Designing a minibinder against bleomycin resistance protein

The target is bleomycin resistance protein from Actinomycetota, which protects bacteria by sequestering the antibiotic bleomycin.

Target sequence: MAGLKRVAPIFPVRDLVTALEYYQRLGFTTRQYDGGSYGFASRDGVELHLGVVADHRPELRSSAYLFVDDADELAGEWRSAGVEVHPPQDTDWGQREGAVVDPDGNVLRFGSPLGA

The starting design is an 85-residue minibinder: MSLEELAEAMRRAAKAGDDDELIRLLREFLDSGPSEEEFAREVIKVFAYRKPGKNEELKWKLLSVYVYPTPKAYEKLKEFVRSAR

Predicted complex (target, then binder):
Amino acid sequence: MAGLKRVAPIFPVRDLVTALEYYQRLGFTTRQYDGGSYGFASRDGVELHLGVVADHRPELRSSAYLFVDDADELAGEWRSAGVEVHPPQDTDWGQREGAVVDPDGNVLRFGSPLGA
Amino acid sequence: MSLEELAEAMRRAAKAGDDDELIRLLREFLDSGPSEEEFAREVIKVFAYRKPGKNEELKWKLLSVYVYPTPKAYEKLKEFVRSAR
């Protein structure tokens, strides 16, 4: 029986270089595919893909949820790097959760367990 | 102005970073009676194209709705837009 191995969300972007620079600011290591229309961002075993879309619209935005060790610490790190961060808040589903929005409107929500 | 014309004007004000004009247009858009879906769709576009301006409360209200599109977040945005003069 075939098994699933990993998942990498694919975010639509307008300009690959701009997108890669944003994810570098978030501490991701980035690479791009030969031909320049597809990129990769990885950090701590988390991988995202970035696909250039010629007809980008805000409605095409994608999102991913990052489970992190400490949402407040990560928010502080990203804020210090000059990123606008939606501040972490306690949620009804047991997470302390914040978010960032990349230049193309894609959302990274991130959260750590309440009481941790 | 039609809802479509208002929506285009809102996007232009957002791209220009003209927060006072954007708030005025958002209020006019709301007063024109859009559906909940129509309002949500245009707010997403406004946020996506917005050039940062000086109005921090507008920034946080738009960001909150964009990330957490709950009825409460939308109501807070509407209240802000209607109370700003």
């Amino acid at each position: 029986m075939a098994g699933l191995k990993r998942v990498a969300p694919i975010f639509p972007v307008r300009d690959l270089v701009t997108a890669l620079e944003y994810y570098q600011r978030l501490g991701f290591t980035t690479r791009q595919y030969d031909g320049g229309s597809y990129g990769f961002a990885s950090r701590d075993g988390v991988e995202l893909h970035l696909g250039v879309v010629a007809d980008h619209r805000p409605e095409l935005r994608s999102s991913a949820y990052l489970f992190v060790d400490d949402a407040d610490e990560l928010a502080g790190e990203w804020r210090s790097a000059g990123v606008e961060v939606h501040p972490p808040q306690d949620t009804d589903w047991g997470q302390r959760e914040g978010a960032v929005v990349d230049p193309d409107g894609n959302v990274l929500r991130f959260g750590s367990p309440l009481g941790a | 102005m039609s809802l479509e014309e208002l929506a285009e004007a809102m996007r232009r004000a957002a791209k220009a970073g003209d927060d006072d004009e954007l708030i005025r247009l958002l209020r006019e858009f709301l007063d024109s009676g859009p559906s909940e879906e129509e309002f949500a769709r245009e707010v997403i576009k406004v946020f996506a194209y917005r050039k940062p301006g000086k109005n921090e409360e507008l920034k946080w209200k738009l960001l909150s709705v964009y990330v957490y599109p709950t009825p409460k977040a939308y109501e807070k945005l509407k209240e802000f837009v209607r109370s700003a003069r």

The site on the target includes nonpolar strand residues A99, V101 and V107, charged E97 and R109, a short helix carrying P58 and E59, and loops carrying H56, E84, H86 and G105. All structures and binding outcomes here are computed, and none is measured. Each mutant is made from the working design, the best so far, and compared with it.

Q: What happens with Y66->A in binder helix 4 and Y68->D in the following loop?

A: The mutant is predicted to bind worse. Binder Y66 originally lies against target R61, V101, G105 and V107, and Y68 against target H86, E97 and R109. Removing both rings probably costs packing, but the mutant has no reliable pose and the effects cannot be separated.

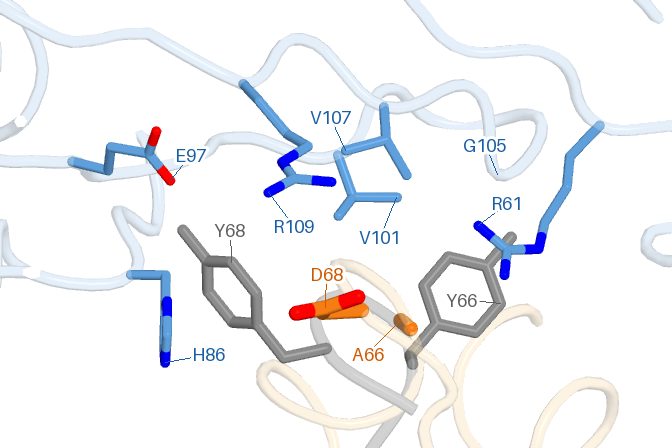
Y66->A and Y68->D, with old side chains gray, new ones orange, and target residues including R61, H86, E97 and V101 blue. The close-ups each come from a single predicted structure, whose polar contacts are dashed; the text goes by what most predictions agree on, which may be fewer bonds.

Q: What about S64->N in helix 4?

A: Predicted binding is about the same, so serine stays. Both small polar side chains hydrogen-bond to target H86, which may explain the tie, although binder K45 loses contact with target E59.

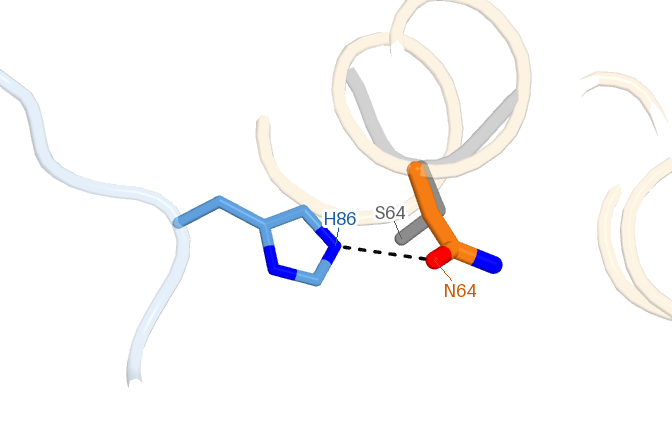
S64->N beside target H86.

Q: How does K45->R in helix 3 fare?

A: It comes out level in the prediction and is not kept. Lysine rests against target E59, and arginine preserves the positive charge, but its contacts cannot be modelled reliably.

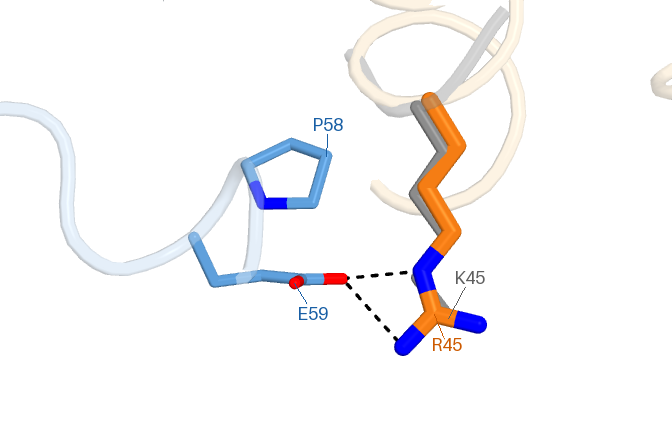
K45->R with target P58 and E59.

Q: What does Y68->K do in the loop?

A: Expected binding hardly changes, and tyrosine remains. Lysine gives up the ring's packing and hydrogen bond to target E97, and sits near the similarly charged target R109. Binder V67 gains contact with target H86, but the contacts do not fully explain the tie.

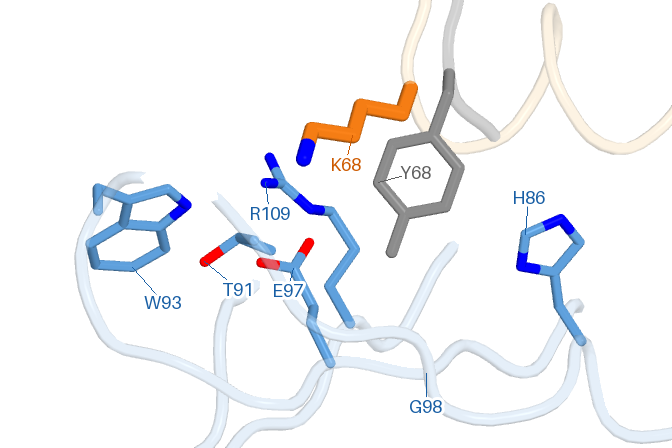
Y68->K near target H86, E97 and R109.

Q: And W60->F in helix 4?

A: This mutant is expected to be a stronger binder and becomes the working design. Either ring rests on target P87, so the smaller one may help by letting its neighbours resettle. Binder R50 gains a salt bridge to target E84 as binder K59 loses one. Binder L63 also meets E84, and binder Y66 hydrogen-bonds to the backbone of target P58, while some packing on target V107 and E97 is lost.

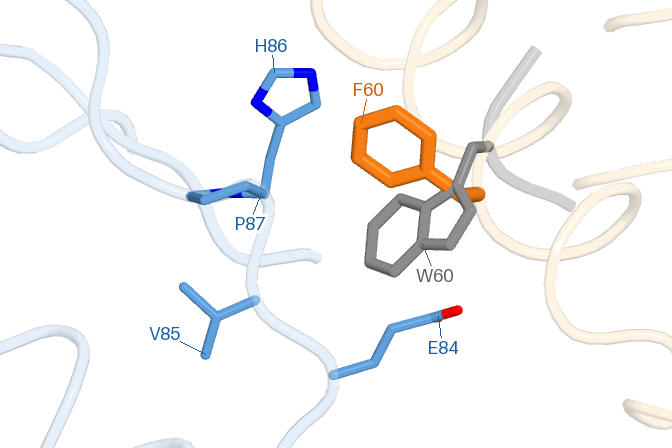
W60->F beside target E84, V85, H86 and P87.

Q: What follows from two loop changes, R50->K and Y68->F?

A: The pair comes out behind in the prediction. Lysine does not sustain the salt bridge to target E84, perhaps lacking arginine's reach. Phenylalanine touches target H86, E97, A99 and R109 but has no hydroxyl to bond with E97. Either polar loss could matter, and other contacts shift too.

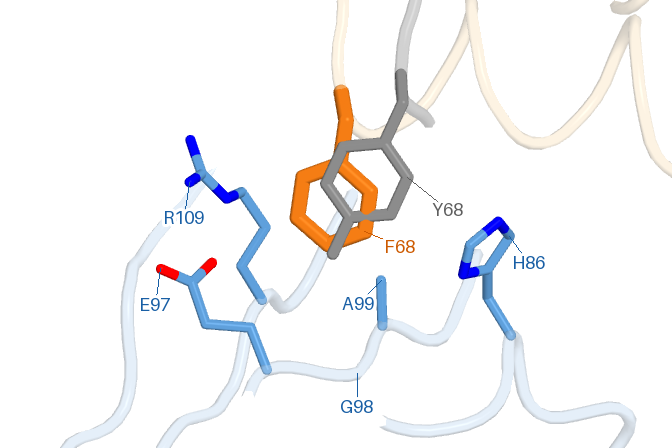
Y68->F among target H86, E97, A99 and R109.

Q: How about F47->M in helix 3 with R50->H in the loop?

A: Predicted binding is far worse. Beforehand, binder F47 touches target V101 and binder R50 pairs with target E84. A shorter, mostly neutral histidine would struggle to keep that salt bridge, but no dependable pose emerges, and neither change can be singled out.

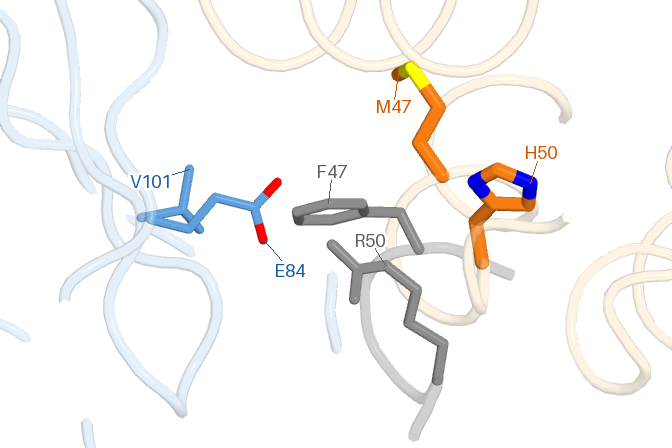
F47->M and R50->H with target E84 and V101.

Q: What comes of I44->L and F47->V, both in helix 3?

A: The mutant comes out ahead in the prediction, and both changes carry forward. Position 44 shifts from target E59 to P58, while valine gives up the contact with target V101 and finds no steady partner. Nearby, binder Y49 gains packing against target R14 and H56 and a hydrogen bond to H56. That may outweigh contacts lost at binder K45, Y66 and Y68, though the credit belongs to the pair.

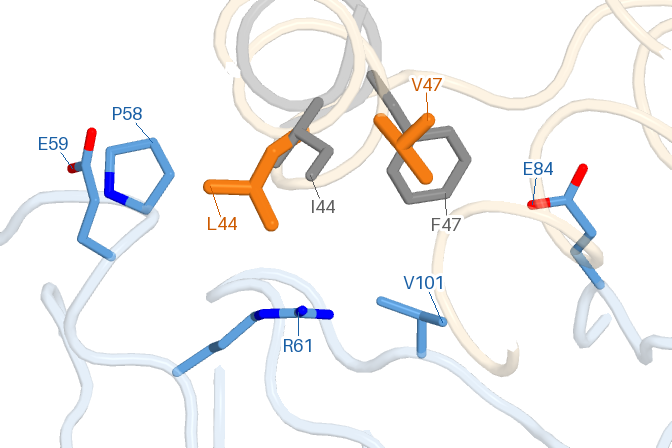
I44->L and F47->V with target P58, E59, R61, E84 and V101.

Q: What is the effect of Y68->W in the loop?

A: A much weaker binder is expected. Tyrosine now lies against target W93 and E97 and hydrogen-bonds to E97. Since lysine gave up that bond without penalty in the starting design, tryptophan's rigid bulk is a plausible culprit, although the mutant's placement is uncertain.

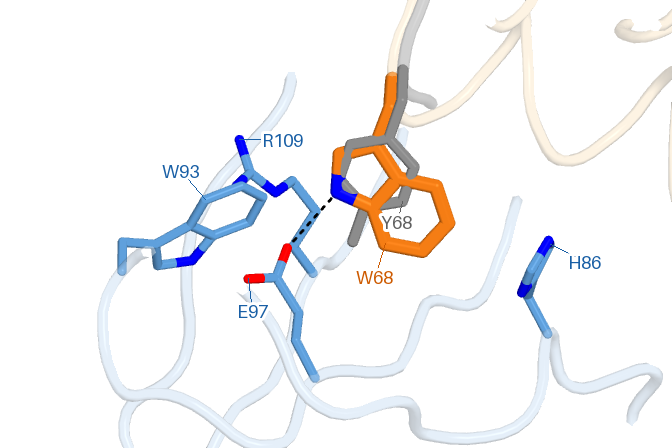
Y68->W near target H86, W93, E97 and R109.

Q: Where do L44->F in helix 3 and R50->Y in the loop lead?

A: The mutant falls far behind in the prediction, with no trustworthy pose. Phenylalanine may crowd the spot where leucine meets target P58, and tyrosine cannot replace arginine's charge opposite target E84. Either or both could be responsible.

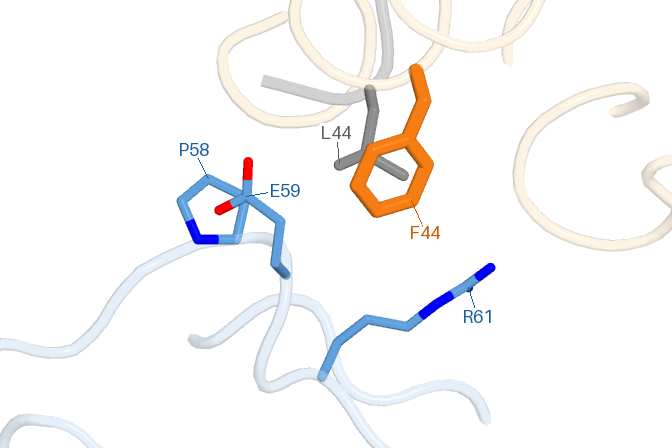
L44->F beside target P58, E59 and R61.

Q: What does the loop change Y49->V bring?

A: It is predicted to bind far worse. Tyrosine spans target R14, H56, P58 and D104 and hydrogen-bonds to H56. The mutant's pose is unresolved, but valine is probably too short to cover this patch and has no polar tip.

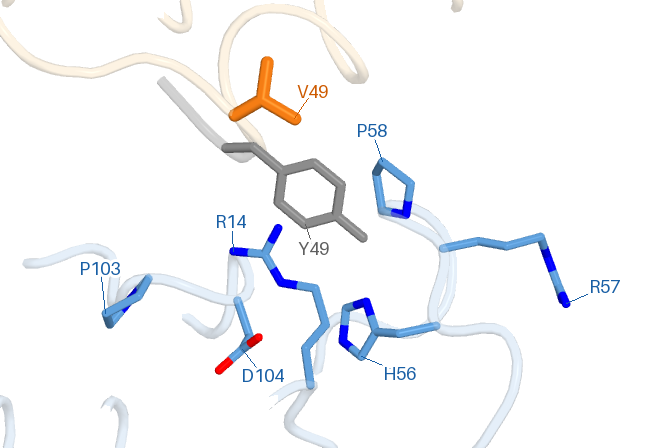
Y49->V laid onto the earlier design's pose, near target R14, H56, P58 and D104.

Q: And Y49->K in the loop together with F60->W in helix 4?

A: This mutant is expected to be a far weaker binder and cannot be placed with confidence. Lysine removes the ring and could bring positive charge near target R14. Tryptophan reverses an earlier gain where phenylalanine now meets target H86, P87 and Q89. Their separate costs are unknown.

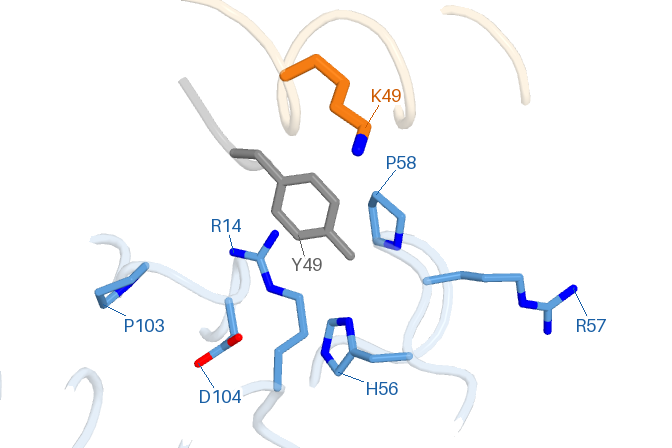
Y49->K near target R14, H56, P58 and D104.

Q: What happens with K45->H in helix 3?

A: The mutant is predicted to bind far better and becomes the working design. Lysine by now only grazes target P58 and E59, whereas histidine sits against both and hydrogen-bonds to E59. Given arginine's earlier tie, a compact polar ring seems more useful here than a long, positively charged chain.

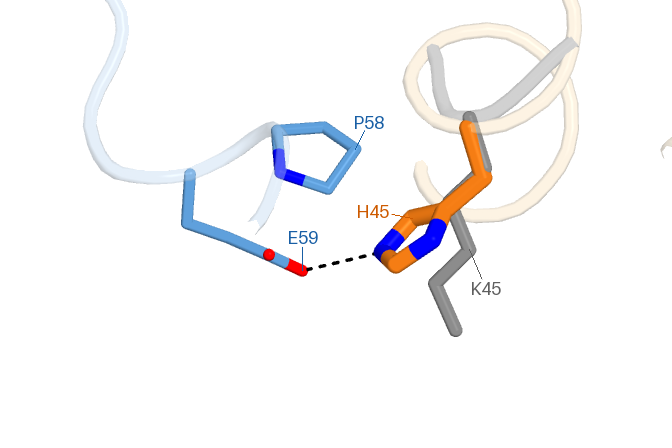
K45->H beside target P58 and E59.

Q: How does V67->A in helix 4 turn out?

A: It comes out far behind in the prediction. Valine nestles against target A99, V107 and R109, which alanine scarcely reaches. The lost nonpolar packing apparently outweighs binder Y68's new contacts with target G98 and R109.

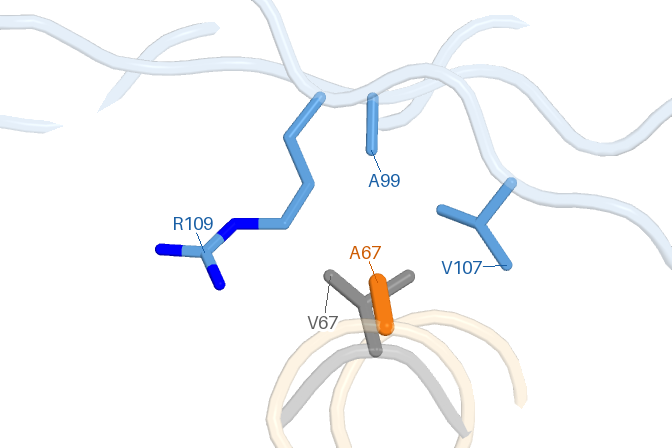
V67->A facing target A99, V107 and R109.

Q: What about F60->I in the same helix?

A: A weaker binder is expected. Isoleucine keeps the contact with target P87 but loses H86 and Q89, suggesting that a flat ring covers this surface better. Binder K59 gains a hydrogen bond to the backbone of target V85 but also approaches the positive target R79.

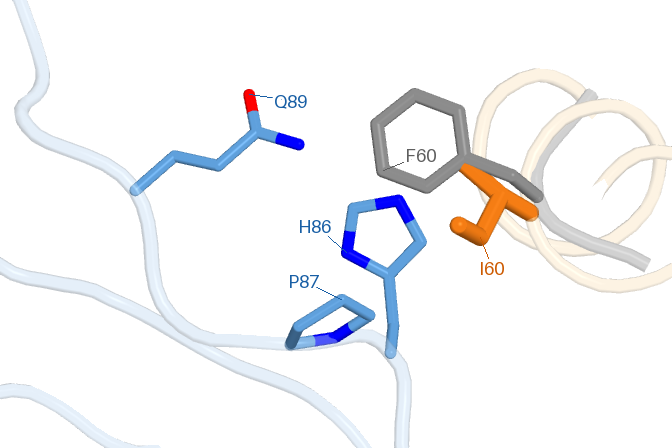
F60->I with target H86, P87 and Q89.

Q: What does A48->V do in helix 3?

A: The mutant is predicted to bind much worse. Alanine touches target P58, and its backbone hydrogen-bonds to that of target G105. Valine touches target P58, D104 and G105, but the bond disappears, and binder L44 and H45 lose packing. The larger side chain probably wedges the surfaces apart.

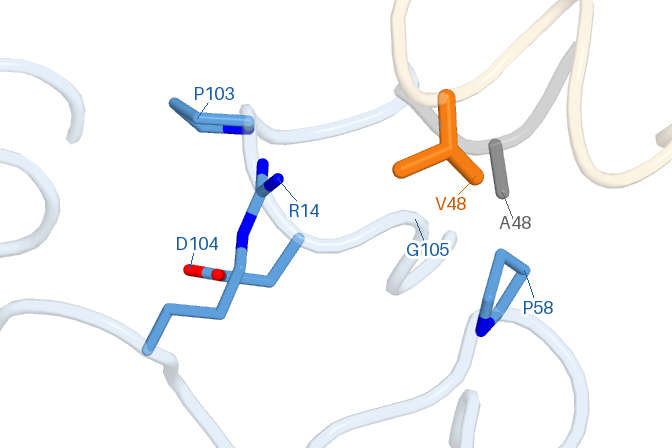
A48->V near target P58, D104 and G105.

Q: How does Y66->F in helix 4 fare?

A: It is expected to be a much weaker binder. The ring still lies against target R61, V101, G105 and V107, but the hydrogen bond to G105's backbone is gone, as is the bond from the binder's backbone to R61. The hydroxyl appears to provide an anchor that packing cannot replace.

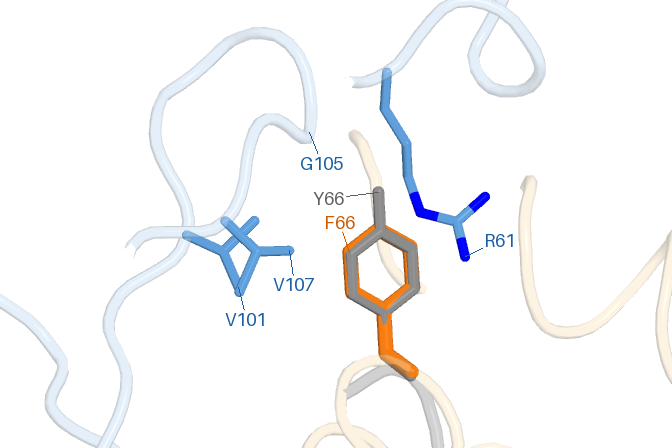
Y66->F among target R61, V101, G105 and V107.

The best design overall carries I44->L, K45->H, F47->V and W60->F. It is predicted to bind far better than the start, with a confidently modelled interface.

Final sequence: MSLEELAEAMRRAAKAGDDDELIRLLREFLDSGPSEEEFAREVLHVVAYRKPGKNEELKFKLLSVYVYPTPKAYEKLKEFVRSAR

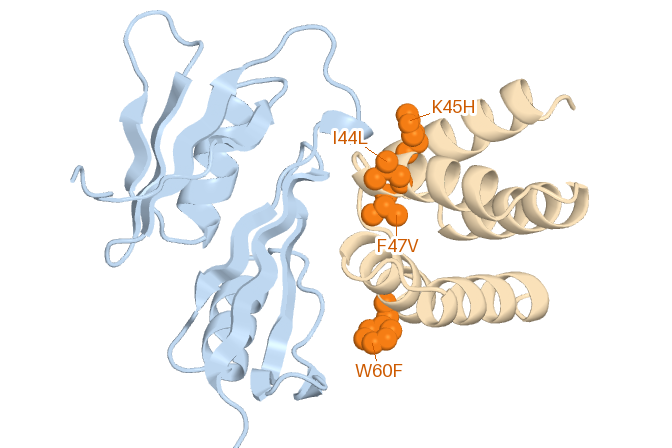
The final complex, with the target pale blue, the binder pale orange, and side chains that differ from the start as orange spheres.

The predictions favor a binder that fits closely against target P58 and E59, with histidine at 45, a small alanine at 48, and leucine at 44, supported only together with valine at 47. In the following loop they favor tyrosine at 49 reaching target H56 and arginine at 50 pairing with target E84, although that arginine is never changed alone. Helix 4 does best with phenylalanine at 60 over target H86 and P87, tyrosine at 66 bonding to the backbone of target G105, and valine at 67 against the target's strands. Position 64 accepts serine or asparagine, and 68 tyrosine or lysine.

The predictions disfavor extra bulk at binder positions 48 and 68, a smaller side chain at 67, tryptophan or isoleucine at 60, and loss of the tyrosine at 49 or the hydroxyl at 66.